The nanobody described here covers a surface where aromatic and other nonpolar side chains lie among acidic ones, spread over helices, strands and loops. The surface belongs to a polymerase nucleotidyl transferase domain-containing protein from Armatimonadetes bacterium CG07_land_8_20_14_0_80_59_28. No experimental data underlie the structures or binding outcomes; all are computed predictions.

Target sequence: MTATEITTVAQRFRDALTENGISVSAIYLFGSHLNGVPHRGSDIDLCVVSKCLGDDDFEDMVIINQIGKKVAAEIEAFPVSEEESKAPLDPFIAHALSKGKRIL

Starting binder, numbered sequentially rather than by an antibody scheme: EVQLVESGGGVVQPGGSLRLSCAASGSISSINVMAWYRQAPGKQRELVALILAGGSIDSADSVKGRFTISRVNAKDTVYLQMNSLRPEDTALYYCYMLNYGGGRRYGYWGQGTLVTVSS

Predicted complex (target, then binder):
């Protein structure tokens, strides 16, 4: 996928999240589509920053990926609260936000 | 309680190879991220490579082309194949696994396995 196609998918994902009551503050792209050579069938790895997320990581993960899969089967999304996006404590989130690219 | 058990560290000459492995003890319903971090003396811990449950991989620029991460989900195991080793790869290597089950995200750390690259 091209960068434009990924941005288009992310825009549709944000719109779907908003329709389901999840406002979006930012979306970061990381992983193979950003820093490597993506394969056919490669996931689109996204961090979704929202003030509506952060209270229950498991439920957040389930709901945003259920919504995302309806937009594109390749979406693999990770929930991030606005608070954590500014001061990540989890080393995976810290890496994804620091090495990732904000695309929305 | 889940424990991560690393193995495969050792002393090797420049240009050599090592294969690190790390397995989770006990059963975890799913592990979203598996990764290797390293910490050299006097330096901060840094990401070496990660692999997501869907197979997406990201690696530090300093190891691209030389190190390969892989995972076996049925065994809750992650591997790091380290080729063309250099003295600057000398570090304590830590396994990391991230699980989103149980209401809160939880990250597990191994105790580390030492890799020494010296002539």
């Amino acid at each position: 996928m091209t960068a434009t196609e990924i941005t288009t998918v992310a825009q549709r994902f944000r719109d779907a999240l908003t329709e389901n009551g999840i406002s979006v503050s930012a979306i970061y792209l990381f992983g193979s589509h950003l820093n490597g050579v993506p394969h056919r069938g490669s996931d689109i790895d996204l961090c979704v920053v929202s003030k509506c997320l952060g209270d229950d990581d498991f439920e957040d993960m389930v709901i945003i990926n259920q919504i995302g899969k309806k937009v594109a089967a390749e979406i693999e999304a990770f929930p991030v609260s606005e608070e954590e996006s500014k001061a990540p404590l989890d080393p995976f989130i810290a890496h994804a936000l620091s090495k990732g690219k904000r695309i929305l | 309680e889940v424990q991560l058990v690393e193995s495969g560290g050792g002393v090797v000459q420049p240009g050599g190879s090592l294969r690190l492995s790390c397995a989770a003890s006990g059963s975890i319903s799913s592990i979203n991220v598996m990764a290797w971090y390293r910490q050299a003396p006097g330096k901060q811990r840094e990401l070496v490579a990660l692999i997501l449950a869907g197979g997406s991989i990201d690696s530090a620029d300093s190891v691209k082309g030389r190190f390969t991460i892989s995972r076996v989900n049925a065994k809750d195991t992650v591997y790091l194949q380290m080729n063309s080793l250099r003295p600057e790869d000398t570090a304590l290597y830590y396994c990391y696994m991230l699980n989103y089950g149980g209401g809160r995200r939880y990250g597990y750390w191994g105790q580390g396995t030492l890799v020494t690259v010296s002539s």

Initially, binder V33, L50, L52 and L98 gather around target F92, while framework residues Y37 and W109 rest against target P91. In CDR2, S56 and D58 hydrogen bond to target D45 and H95, respectively. In CDR3, R105 forms salt bridges with target D57, E84 and D90. Every replacement is in the binder, and each variant is compared with its parent, the best design up to that point.

V33A in CDR1 is expected to lower affinity for the target. Valine lies against target F78 and F92, and alanine probably falls short of these rings, although the variant cannot be placed reliably. The parent is kept.

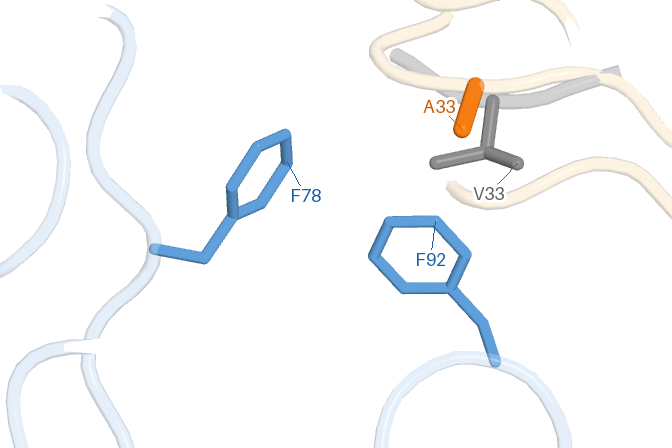
V33A beside target F78 and F92, with the old side chain gray, the new one orange and target residues blue. Here and below, any dashes link polar atoms that lie close in one sampled model; the discussion ignores those that don't recur across predictions.

With S30V and L52W, predicted binding goes down. Binder S30 has no stable partner, whereas L52 sits among target F30, D45, E76, F78 and F92. A bulky indole may crowd that site, but no dependable structure emerges, and this pair does not separate the two effects.

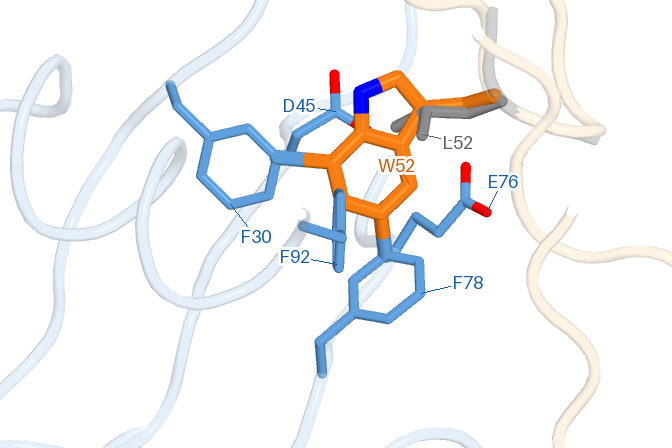
L52W among target F30, D45, E76, F78 and F92.

Once L98G and G101R are in CDR3, affinity is predicted to be lower. Glycine removes the side chain that meets target D90 and F92, while arginine adds bulk where G101 grazes target F58. Either could contribute, and the new geometry is uncertain.

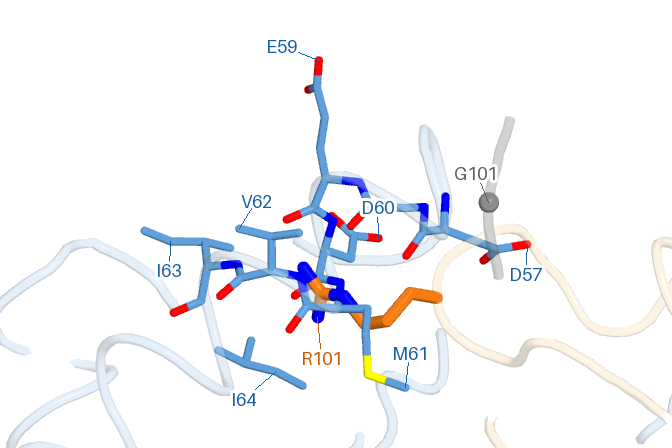
G101R overlaid on the parent's pose, near target D57 through I64.

In a word, the prediction for N32Y, V33A and R104K together is worse. In the parent, N32 only brushes target M61 and F78, as R104 does target D57. The variant's contacts are unresolved, but it includes V33A, which is already unfavorable alone.

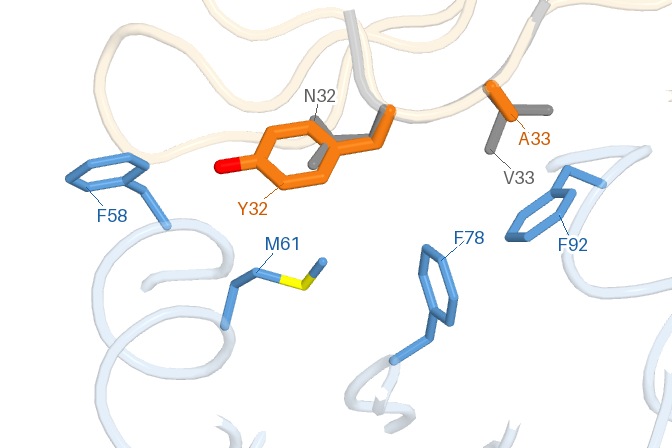
N32Y and V33A near target F58, M61, F78 and F92.

According to the structural model, S56T leaves binding essentially unaffected. Threonine preserves the hydrogen bond to target D45 and adds packing against G31 and D45. The extra methyl group seems tolerated without benefit, and serine stays.

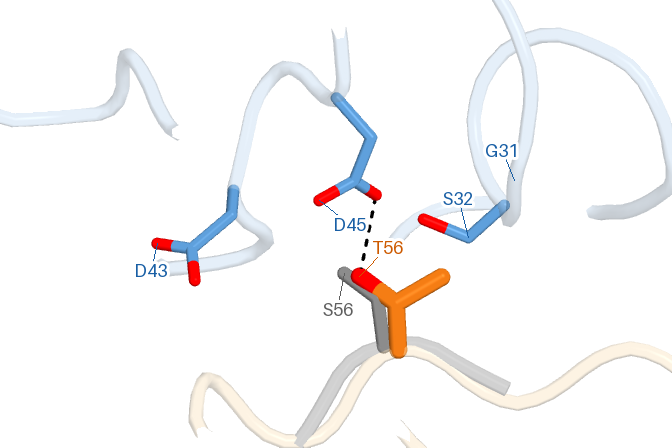
S56T beside target G31, S32, D43 and D45.

Combining G54A, S56A and G102T is expected to lower affinity. Binder G54 skims target D43 and E76, and G102 has no lasting contact. Losing the S56 hydroxyl that bonds to target D45 is a plausible cause, though it is not isolated and the variant has no reliable pose.

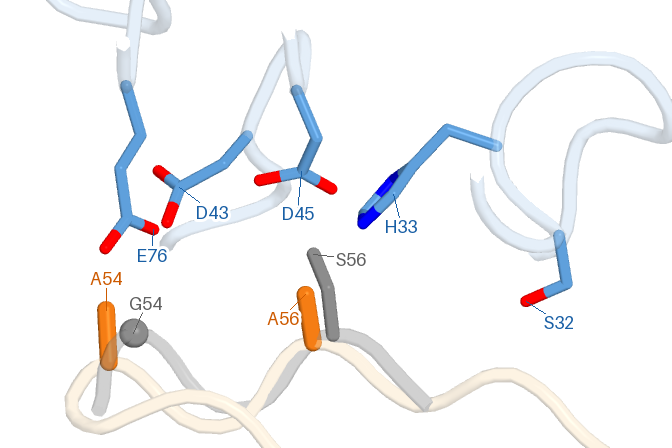
S56A and G54A near target S32, H33, D43, D45 and E76.

Modelled binding with S56H and L98M goes down. Histidine may be too large to reproduce serine's bond to target D45, and flexible methionine may fit target D90 and F92 less snugly than leucine. The complex is too uncertain to distinguish these possibilities.

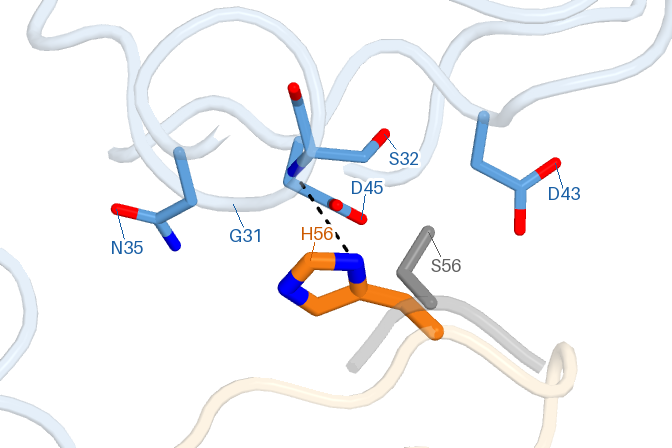
S56H near target G31, S32, N35, D43 and D45.

Once L50I is in CDR2, computed affinity is lower. Leucine contacts target F92 and H95, while isoleucine's placement remains in doubt. Because the two are isomers, the result suggests that side-chain shape matters here as well as hydrophobicity.

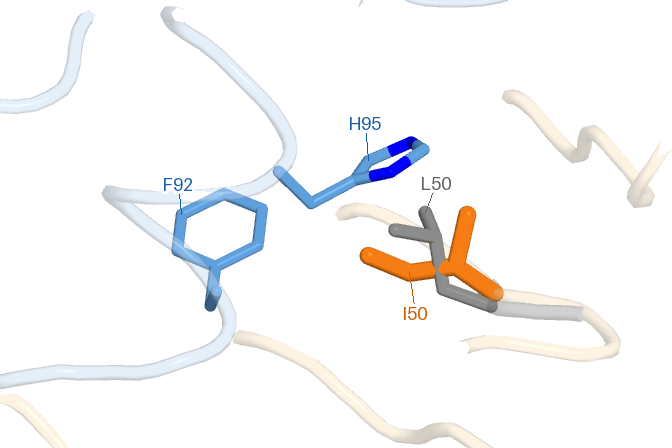
L50I overlaid on the parent's pose, beside target F92 and H95.

For S30V, A53S and R104K, the one-word prediction is better. Where A53 hardly reaches target E76, serine forms a hydrogen bond, a natural pairing of hydroxyl and carboxylate. K104 exchanges arginine's marginal contact with target D57 for a hydrogen bond to the backbone of target G54. Binder position 30 still has no stable partner. The new bonds plausibly explain the gain, though neither is tested alone. All three replacements pass into the new parent.

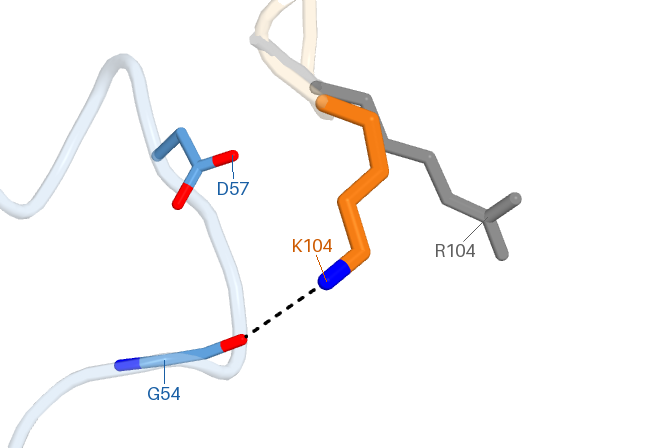
R104K near target G54 and D57.

According to the model, combining L98G, Y100R and G101I greatly decreases binding. In this parent, L98 meets target F92, Y100 spans target D57, M61, F78 and P79, and G101 grazes target F58. No convincing complex results, perhaps because CDR3 loses so much nonpolar packing at once.

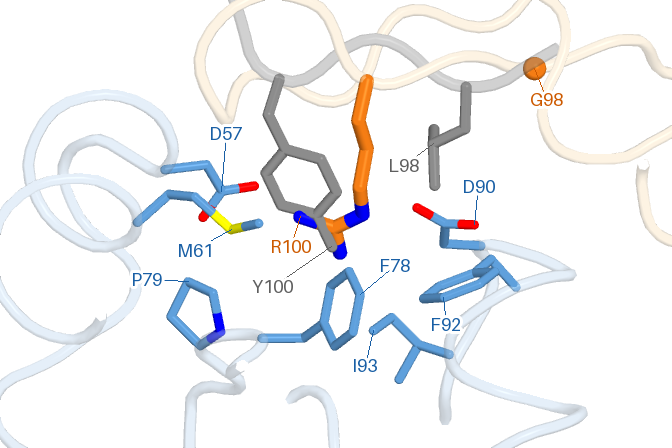
Y100R and L98G near target D57, M61, F78, P79, D90, F92 and I93.

L52W alone is expected to lower affinity sharply. The parent's leucine nestles among target F30, D45, F78 and F92. The variant cannot be positioned with confidence, but tryptophan's larger, rigid ring presumably suits this space poorly despite its aromatic neighbors.

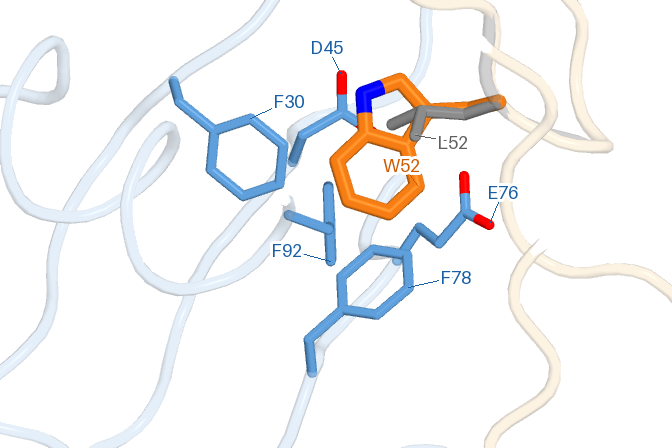
L52W overlaid on the parent's pose, among target F30, D45, E76, F78 and F92.

With G54A and G103K, predicted binding goes up. K103 retains the main-chain hydrogen bond to target D57 and adds packing against D56, bringing positive charge to an acidic stretch. A54, like glycine, only skims target D43 and E76. Elsewhere, binder I31 gains contact with target F58 and M61, and V33 with target F78, while binder L50, L52 and Y100 lose target H95, F30 and P79, respectively. The benefit could come from the lysine or from this wider resettling. Both replacements are carried forward.

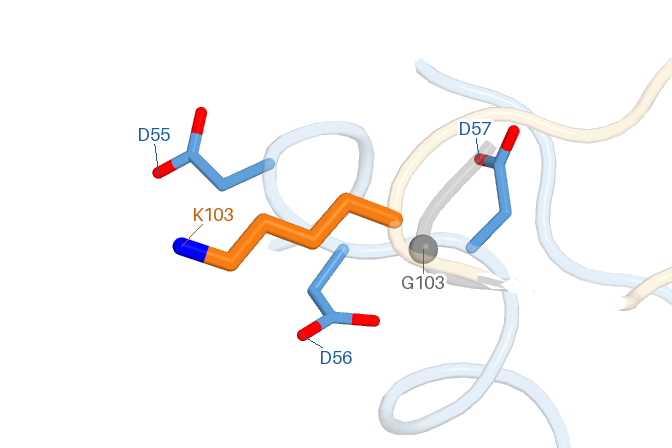
G103K beside target D55, D56 and D57.

Once N32Y is in the sequence, predicted affinity is much lower. Asparagine has no stable contact in this parent, whereas tyrosine reaches target M61, E76 and F78. However, binder I31 loses target F58 and M61, and V33 loses target F78. The ring appears to displace CDR1 packing that is worth more than its own.

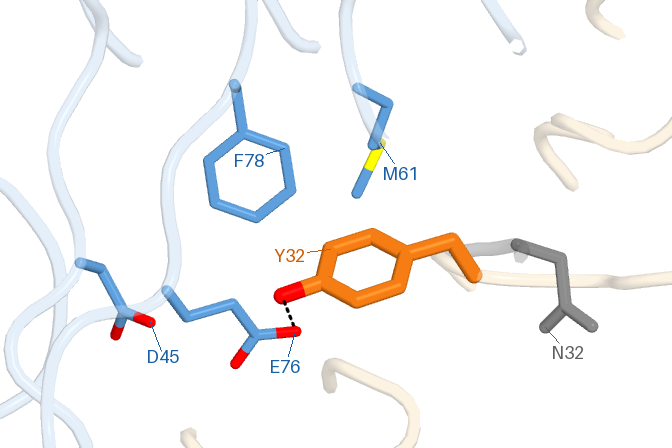
N32Y near target D45, M61, E76 and F78.

Put briefly, the prediction for L52W with K103G is far worse. The pair alters the leucine lying against target E76, F78 and F92 and removes the lysine side chain from target D56. Both may contribute, although no trustworthy structure shows how.

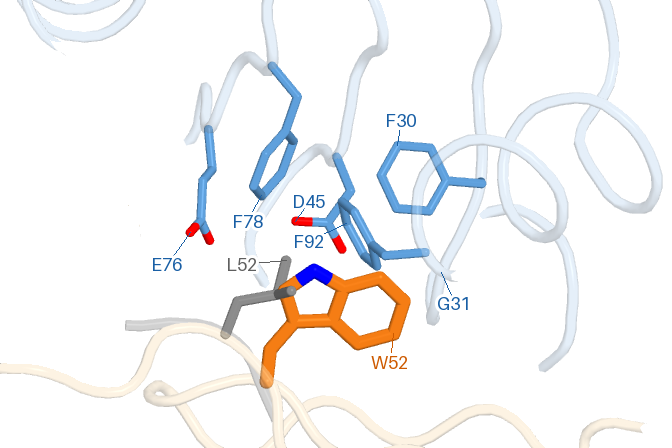
L52W near target F30, G31, D45, E76, F78 and F92.

In the structural model, L52W with A54G strongly decreases binding. Tryptophan keeps target F78 and F92 and trades E76 for F30, while binder V33 loses target F78. Binder position 54 remains marginal with either residue, so disruption by the indole is the likelier explanation.

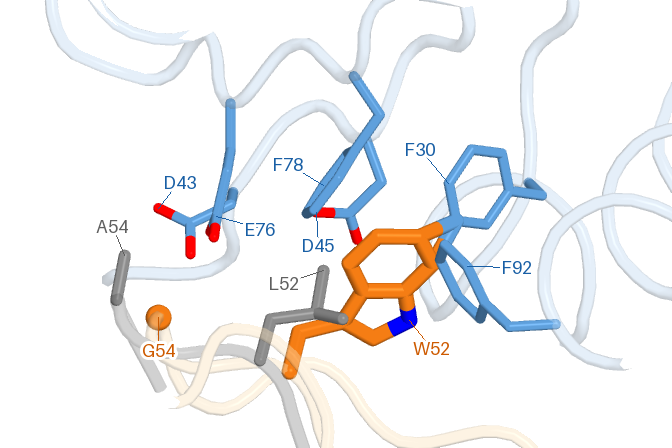
L52W and A54G near target F30, D43, D45, E76, F78 and F92.

L52W by itself in the current parent is expected to lower affinity greatly. No reliable arrangement replaces leucine's packing against target E76, F78 and F92. Keeping binder A54 and K103 evidently does not make room for tryptophan.

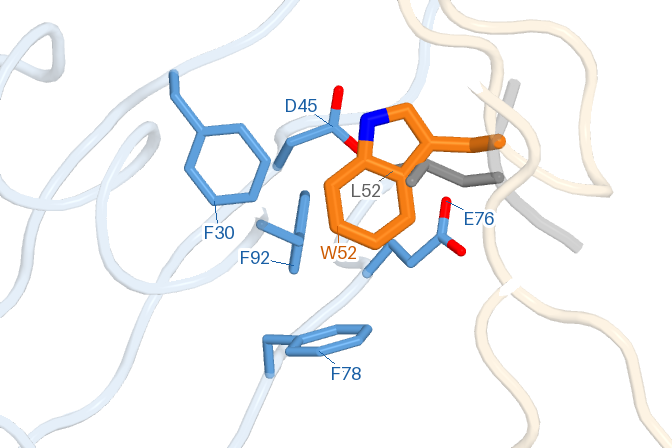
L52W beside target F30, D45, E76, F78 and F92.

Computed binding with Y106V goes up. Neither residue at this CDR3 position holds a steady contact with the target, so the contacts do not explain the gain. An effect on loop conformation is conceivable. This variant becomes the parent.

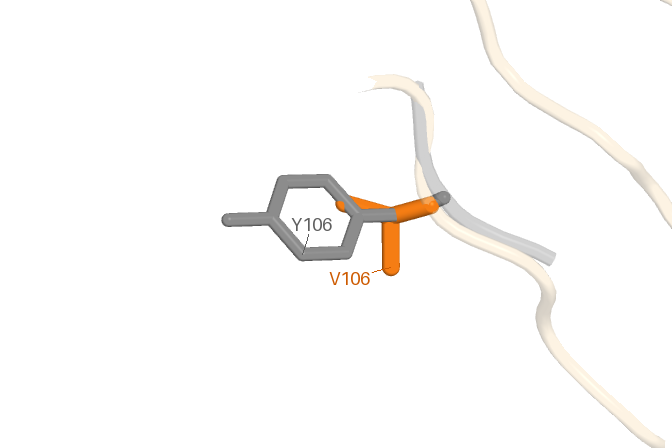
Y106V, with no target residue close enough to be drawn.

Once N32Y, V33A and K103G are introduced, expected affinity is much lower. Binder N32 has no stable partner, but V33 meets target F92 and K103 meets target D56. The pose is unresolved; the loss is consistent with both CDR1 replacements being unfavorable individually.

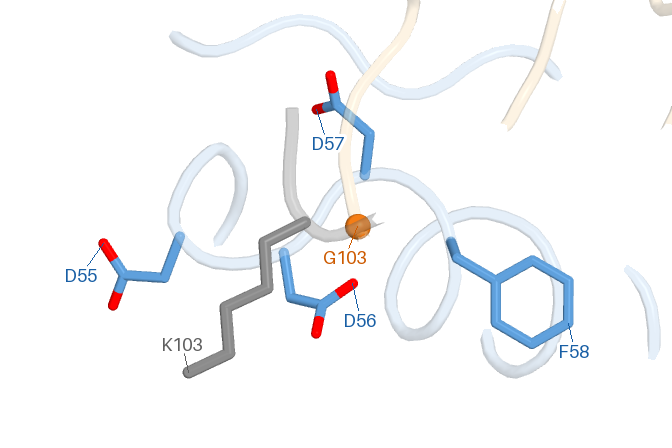
K103G beside target D55, D56, D57 and F58.

In short, the prediction for V33A, L52W and K103G is far worse. The first two change side chains adjoining target F92, and the third removes the one against target D56. The variant has no dependable placement, and the loss cannot be apportioned among them.

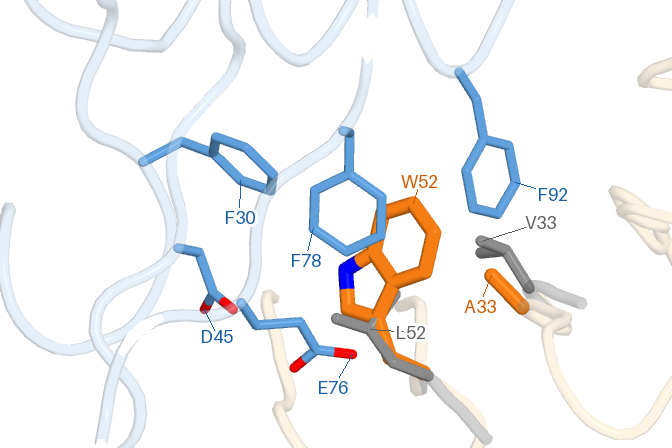
L52W and V33A near target F30, D45, E76, F78 and F92.

The best design overall is the Y106V variant, which also carries S30V, A53S, G54A, G103K and R104K. It is predicted to bind far better than the starting nanobody, with moderate confidence in the modelled interface.

Final binder: EVQLVESGGGVVQPGGSLRLSCAASGSISVINVMAWYRQAPGKQRELVALILSAGSIDSADSVKGRFTISRVNAKDTVYLQMNSLRPEDTALYYCYMLNYGGKKRVGYWGQGTLVTVSS

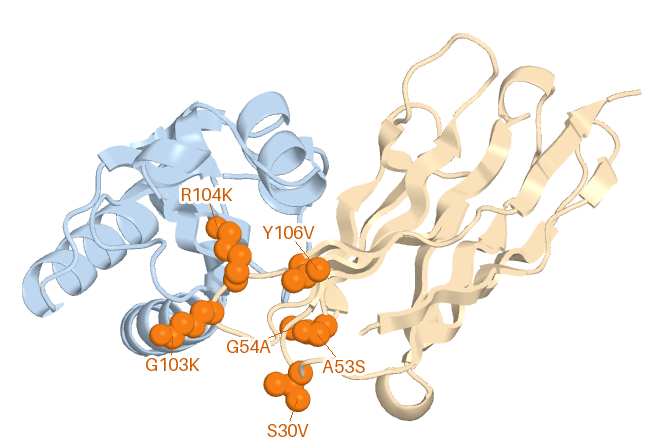
The final complex, with the target pale blue, the binder pale orange and side chains that differ from the start as orange spheres.

Against this target, the predictions favor closely fitted aliphatic side chains around target F92, supplied by binder V33, L50, L52 and L98, with L52 also reaching target F78. Beside them, binder I31 covers target F58 and M61, Y100 meets target D57 and M61, and the aromatic Y37, Y96 and W109 rest on target P91.

The acidic parts of the site appear to suit hydrogen-bond donors and positive charge. Serine or threonine at binder position 56 serves target D45, while binder K103 and R105 engage the region of target D56 and D57, with R105 also bridging to E84 and D90. Binder D58 bonds to target N35 and H95. The roles of D58, R105 and the aromatics on P91 rest on modelled contacts alone, and S53, K103 and K104 are favored only as members of combinations. Away from direct contact, valine is preferred to tyrosine at binder position 106.

The predictions argue against shrinking binder V33 to alanine, changing L50 to isoleucine and, most strongly, placing tyrosine at position 32 or tryptophan at position 52. They favor preserving the existing nonpolar fit, since a large ring can gain contacts of its own while costing its neighbors theirs.